Tuning a minibinder against a bacterial tRNA deaminase

Target, the tRNA-specific adenosine deaminase from Bacteroidota: MATQEETDARYMRMALEEARAALQADEVPIGAIVVANGQVIGRGHNMTETLGDVTAHAEMLAITAATQTINGKYLTGATLYVTVEPCLMCAGAIAWSQLTRIVYGAPDPKRGYTSYLTPPAQIKPTEPEKTGKTAKAEESGKTKAAHPFHPKATITPGVLAEDCATLMRNFFRTKR

Starting binder, 79 residues: SETAKLIALAQEAFLAYMAFRIERAEKKNGGKNSKELKKAKKLIKEALEIVKKAEKTGDFDEFYDLMDELEKVWLKIFR

The predicted pose of the binder on its target:
Amino acid sequence: MATQEETDARYMRMALEEARAALQADEVPIGAIVVANGQVIGRGHNMTETLGDVTAHAEMLAITAATQTINGKYLTGATLYVTVEPCLMCAGAIAWSQLTRIVYGAPDPKRGYTSYLTPPAQIKPTEPEKTGKTAKAEESGKTKAAHPFHPKATITPGVLAEDCATLMRNFFRTKR
Amino acid sequence: SETAKLIALAQEAFLAYMAFRIERAEKKNGGKNSKELKKAKKLIKEALEIVKKAEKTGDFDEFYDLMDELEKVWLKIFR
């Protein structure tokens, strides 16, 4: 009798195990899994140094593994769990894969897809279009910020965010 | 709109990734799939032009139609 929050946390812990595998390989510790019908169908972690491929992000590898598992290309009905907010490249791949839910942990203010949005907290009261159009949306509690994924996709940020962020901060602290 | 801008940015980044994969496949392939590789490069260039138009209009139907065609070629190269 697990809630969605409990289920998401459980799968995010599994994505964190992938992130720790990246850490053990001296890679940026980002991990991802793809889940369909209560089963993990794909796993990946950052391997850009190991593979010599700057596009070898956790999400890209997890999506590739998942499509091989189902012997197909579209992941409709599946959920992606990734420990750090996706960048634009991965967001495009996520959209094209038709993933239905995107769950992520820590924000990435430098490279995450949301870094390309106009921050709501910085919107001045004198900007009528934003205030007039988004004030109602922001008050509804169900209106999500703009996102680049499949139009019917939903996004759940912040799952185990502090655990995910701590792993990233510890990794970069050890670099000189 | 902000949504259209973000979609366009993400798809442009993904198209750059696809172009990267095509260039690598072309160098490794020894001429195999050369017809498909040429078509993929053409479709990627067309998709980049069309996504900029879609950003301005907010209408991504033509872009998605082109991506469906690119997908068919992609699967022939990388299946």

The binder's first helix lies across a largely nonpolar patch that includes the target's Leu88, Met89, Ala91, Gly92 and Pro148, reaching target Thr118 at one end and Thr55 at the other. Its third helix meets target Trp96 and Lys73. All structures and outcomes here come from computation, not from experiment. Each mutant is built on, and compared with, the best design so far, called the incumbent.

1. Problem: What happens to predicted binding if we go with F20Y? Solution: It improves, and this mutant becomes the incumbent. Binder Phe20, on the first helix, rests against target Thr55. Tyrosine keeps that contact and adds a hydrogen bond to target Asp53, while binder Arg24 gains a salt bridge to the same aspartate. A ring tipped with a hydroxyl seems to suit this polar edge.

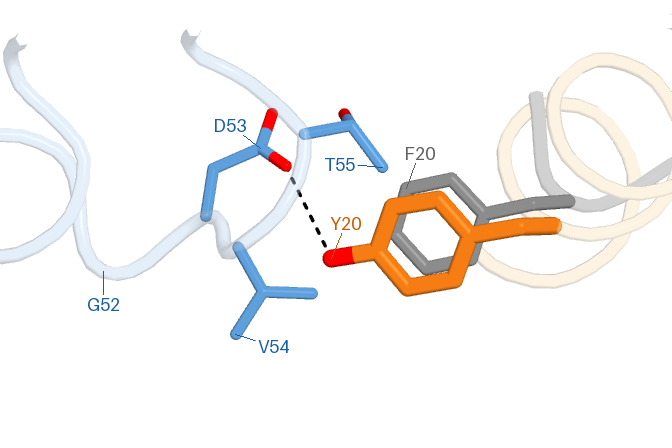
F20Y beside target Asp53 and Thr55, with the old side chain gray, the new one orange and target residues blue. Throughout, dashed lines are the polar contacts of just the one model drawn; the discussion ignores those that don't recur across predictions.

2. Problem: How is predicted binding affected by E2D, A10K and R24G? Solution: Very negatively, with no reliable docking. The mutant shortens Glu2, which hydrogen-bonds to target Thr118, and removes the Arg24 salt bridge. It also puts a long, charged chain where Ala10 nestles against target Ala91 and Pro148. Any of these could be responsible.

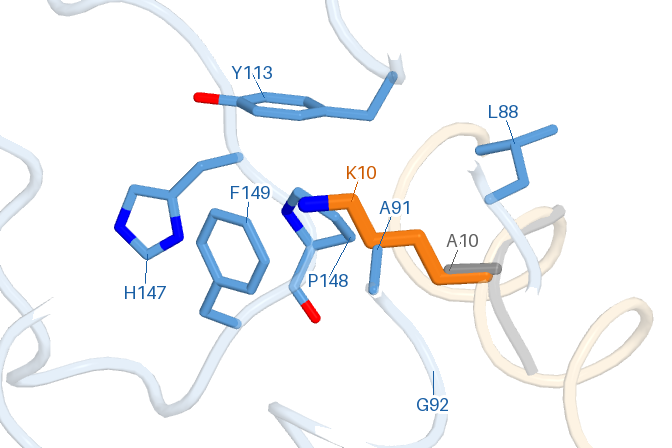
A10K, laid onto the earlier design's pose, near target Ala91, Gly92 and Pro148.

3. Problem: True or false: E2D with L9F strengthens predicted binding. Solution: False; it gets far weaker, and the model cannot place the binder with confidence. Aspartate may be too short to reach target Thr118, or phenylalanine too bulky where Leu9 fits against target Leu88 and Tyr116.

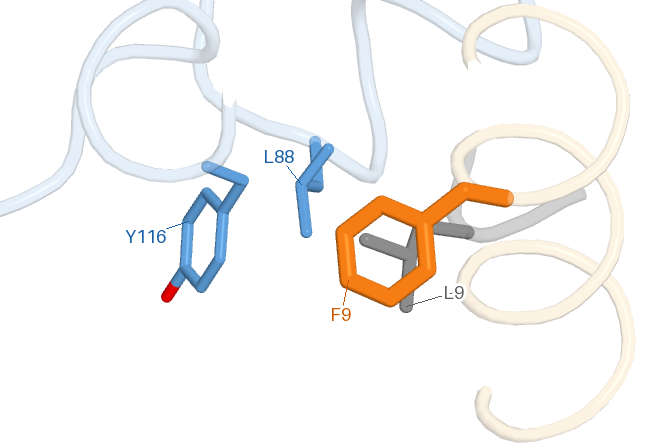
L9F beside target Leu88 and Tyr116.

4. Problem: If the binder carried I7R and F14L, would its predicted binding get stronger? Solution: No, it would weaken. Arg7 keeps isoleucine's contact with target Pro148 and adds Pro151, while Leu14 still touches target Gly92, Ala93 and Trp96. Despite some gains around Trp96, binder Leu9 loses its packing and Tyr20 its hydrogen bond. Perhaps the helix sits differently without the broad ring at 14.

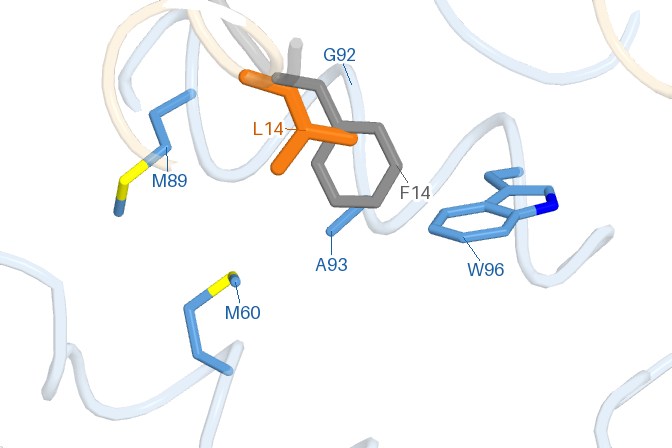
F14L among target Gly92, Ala93 and Trp96.

5. Problem: What happens to predicted binding with Y17I, Y20A and M67L? Solution: It falls sharply, leaving no trustworthy arrangement of the complex. The mutant gives up Tyr17's ring over target Thr55, Met60 and Met89, along with Tyr20's bond to target Asp53. It also alters a contact with target Trp96. Losing two neighboring rings plausibly leaves too much surface uncovered.

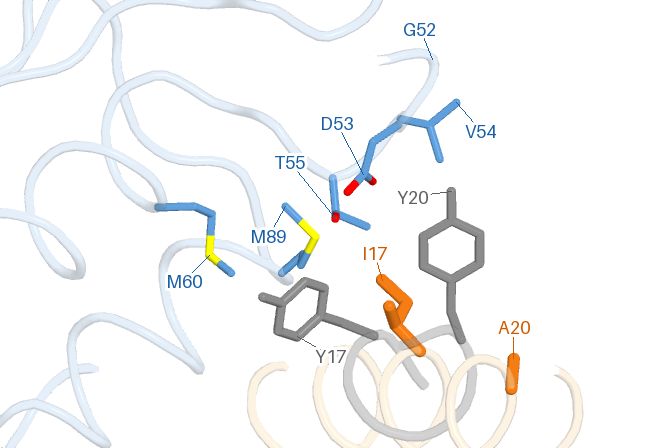
Y17I and Y20A near target Asp53, Thr55, Met60 and Met89.

6. Problem: How is predicted binding affected by A10Q and F14E? Solution: It suffers badly, and the binder's placement becomes uncertain. Ala10 and Phe14 sit mid-interface, against target Ala91 and Pro148 and against Gly92, Ala93 and Trp96, respectively. Burying polar groups there would strip them of water with little in return, a likely cause.

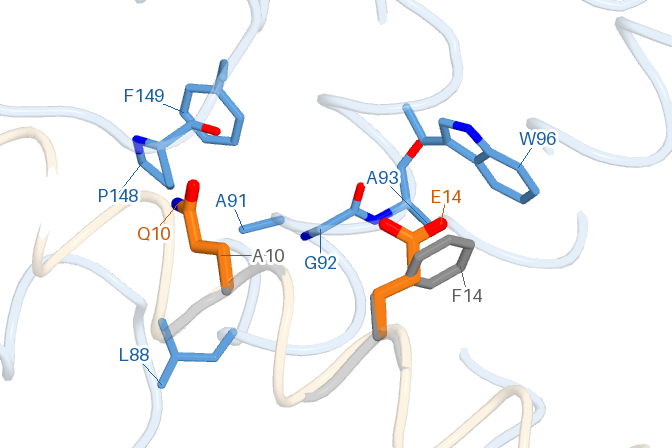
A10Q and F14E, laid onto the earlier design's pose, near target Ala91, Trp96 and Pro148.

7. Problem: True or false: E69K with L75R strengthens predicted binding. Solution: True, and both replacements carry forward. Neither third-helix position held a steady contact before, and Lys69 still has none. Arg75, however, reaches target Lys73, and binder Trp74 now meets target Trp96. Arginine's long reach may suit this loop, though the charge reversal at 69 could contribute.

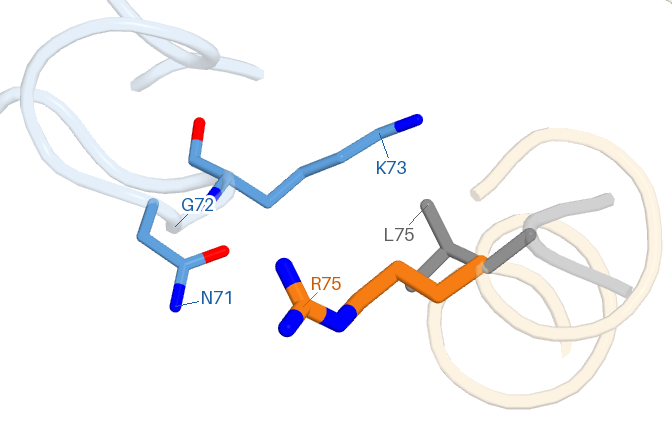
L75R beside target Asn71, Gly72 and Lys73.

8. Problem: If the binder carried E2N and A10Y, would its predicted binding get stronger? Solution: No, it would be far weaker, with no credible docked structure. Asparagine is shorter than the glutamate that holds target Thr118, and uncharged. Tyrosine probably cannot fit in alanine's place against target Ala91 and Pro148, but the two effects cannot be separated.

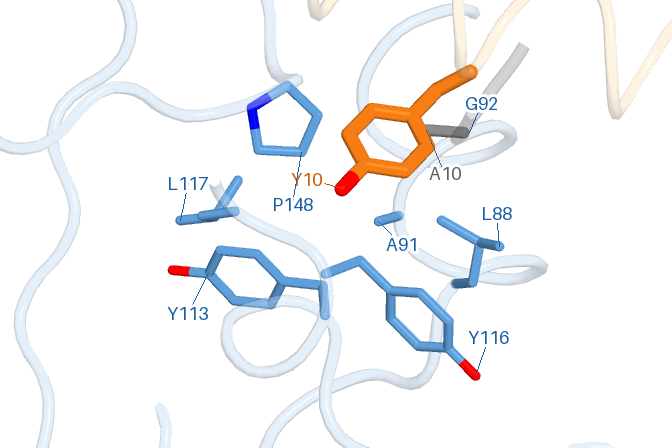
A10Y near target Ala91, Tyr113 and Pro148.

9. Problem: What happens to predicted binding if we go with I7R, Q11F and M67Q? Solution: It improves, and all three join the incumbent. Arg7 adds hydrogen bonds to the backbone of target Pro148 and Phe149. Phe11 trades glutamine's bond to the target Gly92 backbone for packing against Ala95 and Trp96. Gln67 keeps methionine's contact with target Trp96, bonds to its backbone and touches Tyr74. The credit is shared, though Arg7's success here hints that F14L was the trouble in mutant 4.

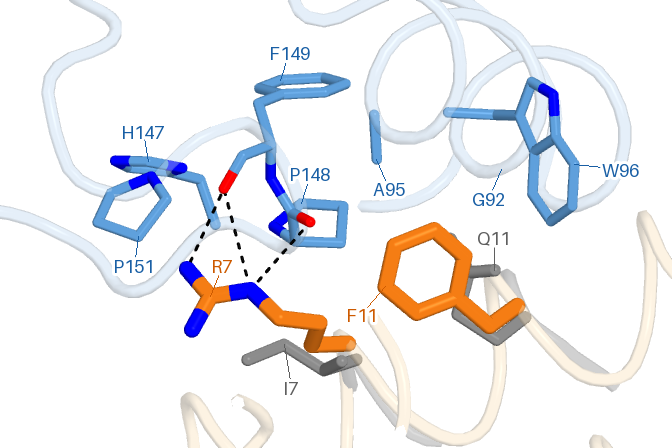
I7R and Q11F near target Ala95, Trp96, Pro148 and Phe149.

10. Problem: How is predicted binding affected by L6F, R7W and M18V? Solution: It drops steeply, and the model finds no convincing fit. Leu6 tucks among target Tyr113, Leu117, His147 and Pro148, so large rings at 6 and 7 may crowd that area. Tryptophan also cannot reproduce arginine's array of hydrogen-bond donors, and valine has less reach than Met18 toward target Trp96.

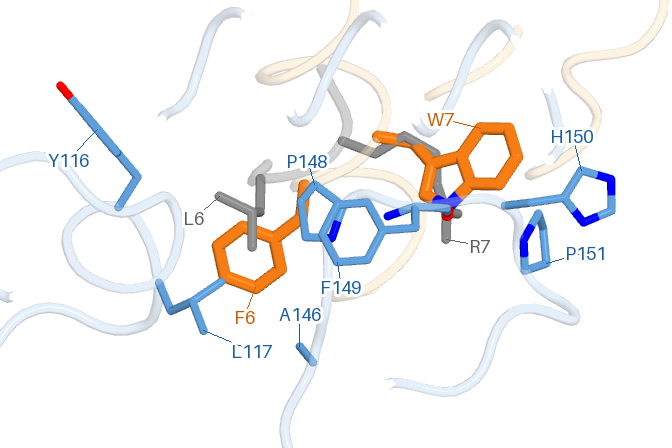
L6F and R7W near target Leu117, Pro148 and Phe149.

11. Problem: True or false: K5R strengthens predicted binding. Solution: False; it is essentially unchanged, so the incumbent stays. Binder Lys5 has no lasting contact, whereas arginine hydrogen-bonds to target Thr118 and the Tyr116 backbone. Exposed bonds like these may merely replace bonds to water.

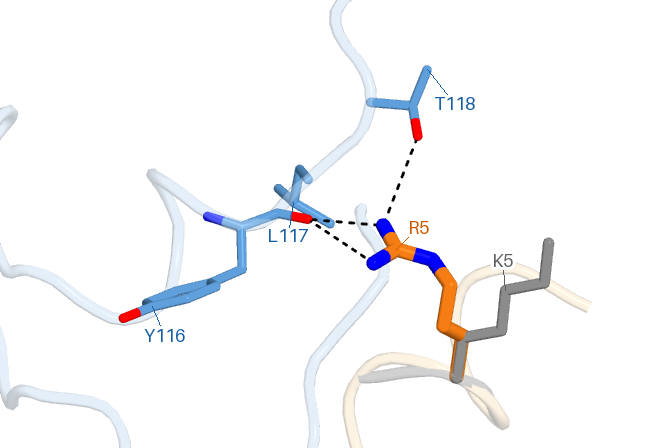
K5R beside target Tyr116, Leu117 and Thr118.

12. Problem: If the binder carried Y17S and E71Q, would its predicted binding get stronger? Solution: No, it would stay about the same, and neither is kept. Ser17 loses target Met60 but still touches Thr55 and Met89. Gln71 retains glutamate's contacts with target Lys73 and Trp96 and adds a bond to the Lys73 backbone. Either the ring at 17 is dispensable or other gains offset its loss.

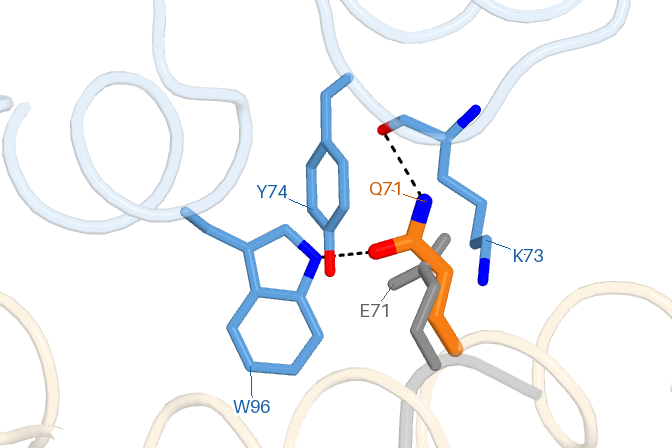
E71Q beside target Lys73, Tyr74 and Trp96.

13. Problem: What happens to predicted binding with K39E and K72D? Solution: It improves, giving a new incumbent. Binder Lys72 had no steady partner, but aspartate forms a salt bridge with target Lys73. Swapping a like charge for an opposite one is the likeliest explanation. Position 39, on the second helix, makes no stable contact either way, though its charge could matter too.

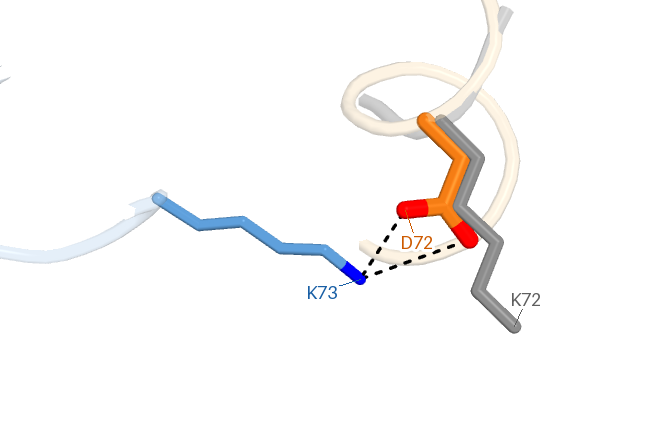
K72D beside target Lys73.

14. Problem: How is predicted binding affected by E2S, R7Y and R24S? Solution: Very negatively. Ser2 lets go of target Thr118, Leu117 and Ala146. Ser24 loses the salt bridge to target Asp53, and binder Tyr20's bond there disappears too. Tyr7 gains packing but keeps only the backbone bond to target Phe149. The first helix appears to lose its polar anchors at both ends.

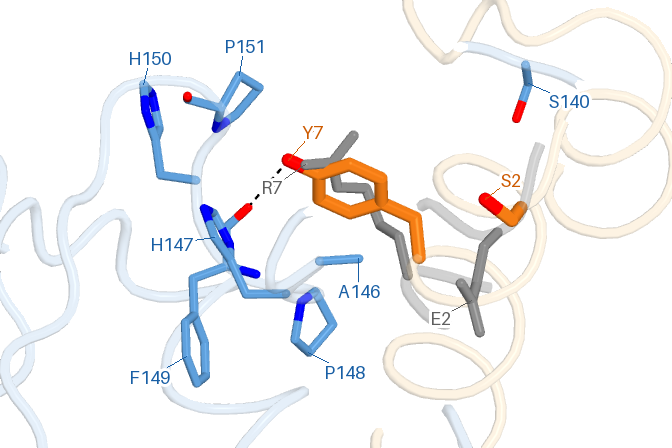
R7Y and E2S near target Ala146, Pro148, Phe149 and Pro151.

15. Problem: True or false: L70I strengthens predicted binding. Solution: False; it hardly moves, and Leu70 stays. Both side chains lean on target Trp96 from the third helix, so this spot seems indifferent to where the chain branches.

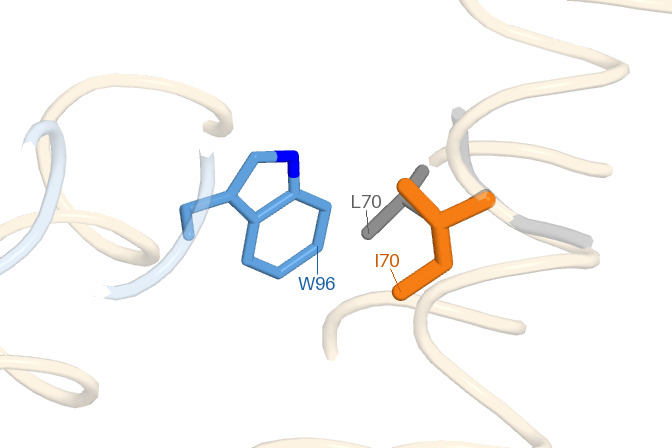
L70I beside target Trp96.

16. Problem: If the binder carried A54S, would its predicted binding get stronger? Solution: No, it would stay about the same, so the incumbent holds. Neither alanine nor serine at this second-helix position engages the target.

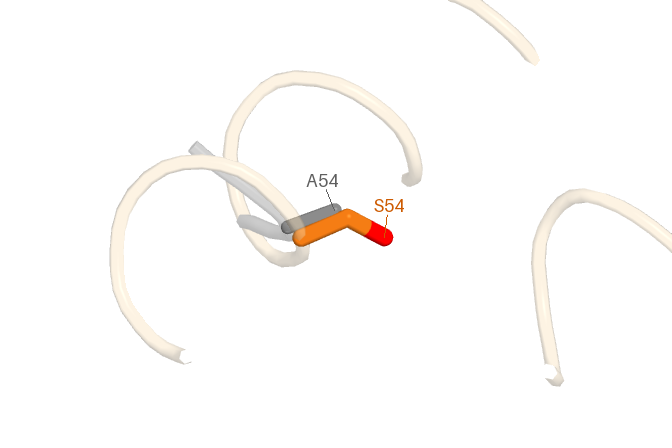
A54S, with no target residue close enough to be drawn.

17. Problem: What happens to predicted binding if we go with L70A and R75T? Solution: It gets weaker. Thr75 loses arginine's hydrogen bond to target Asn71 and its packing against Gly72 and Lys73. Ala70 still touches target Trp96 but offers less surface, and binder Met18 loses that contact. The result fits a useful role for Arg75 without isolating it.

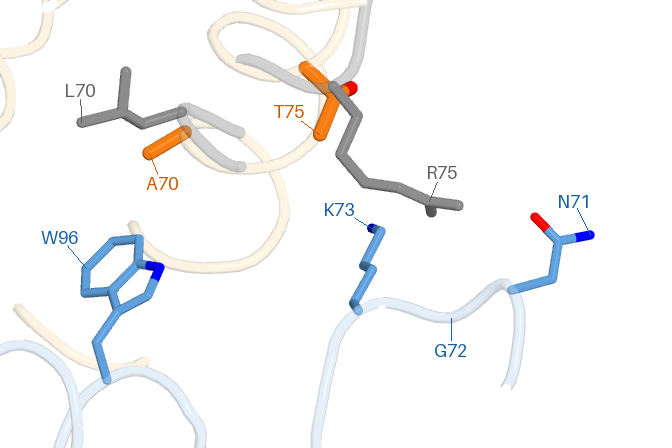
R75T and L70A near target Asn71, Gly72, Lys73 and Trp96.

18. Problem: How is predicted binding affected by F11Y and F63L? Solution: It isn't, really, and neither is adopted. Tyr11 covers target Ala95 and Trp96 as phenylalanine does, and Leu63 keeps the third helix's contact with that tryptophan. Similar nonpolar surfaces seem to serve about equally well.

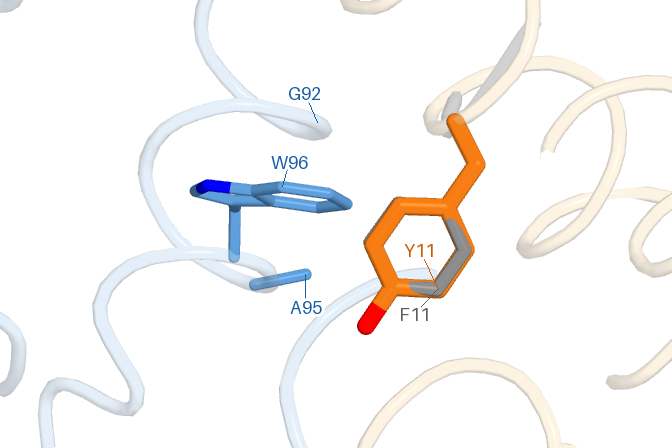
F11Y beside target Gly92, Ala95 and Trp96.

The best design is mutant 13, carrying I7R, Q11F, F20Y, K39E, M67Q, E69K, K72D and L75R. It is predicted to bind far better than the start, with a confidently modelled interface.

Final binder: SETAKLRALAFEAFLAYMAYRIERAEKKNGGKNSKELKEAKKLIKEALEIVKKAEKTGDFDEFYDLQDKLEDVWRKIFR

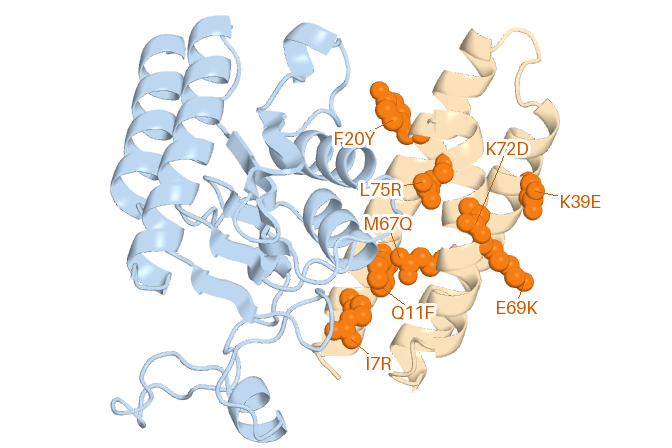
The final complex, with the target pale blue, the binder pale orange and side chains that differ from the start as orange spheres.

So what does this target want? The predictions favor a close-fitting nonpolar face on the binder's first helix: leucines at 6 and 9, small alanines at 10 and 13, and aromatic rings at 11 and 14. Target Trp96 is the hub, surrounded by binder Phe11, Phe14, Met18, Phe63, Gln67 and Leu70, with conservative swaps tolerated at 11, 63 and 70.

Around that core, the predictions favor polar side chains long enough to reach a partner: Glu2 for target Thr118, Arg7 for the backbone of target Pro148 and Phe149, and Tyr20 and Arg24 for target Asp53. Near target Lys73, they favor acids at 68 and 72, with Arg75 extending along the loop.

They argue against bulk at 6, 9 and 10, charge at 10 or 14, and shortening Glu2, Arg24 or Arg75. Those warnings all come from mutants with several replacements, so the blame on any one position remains an inference.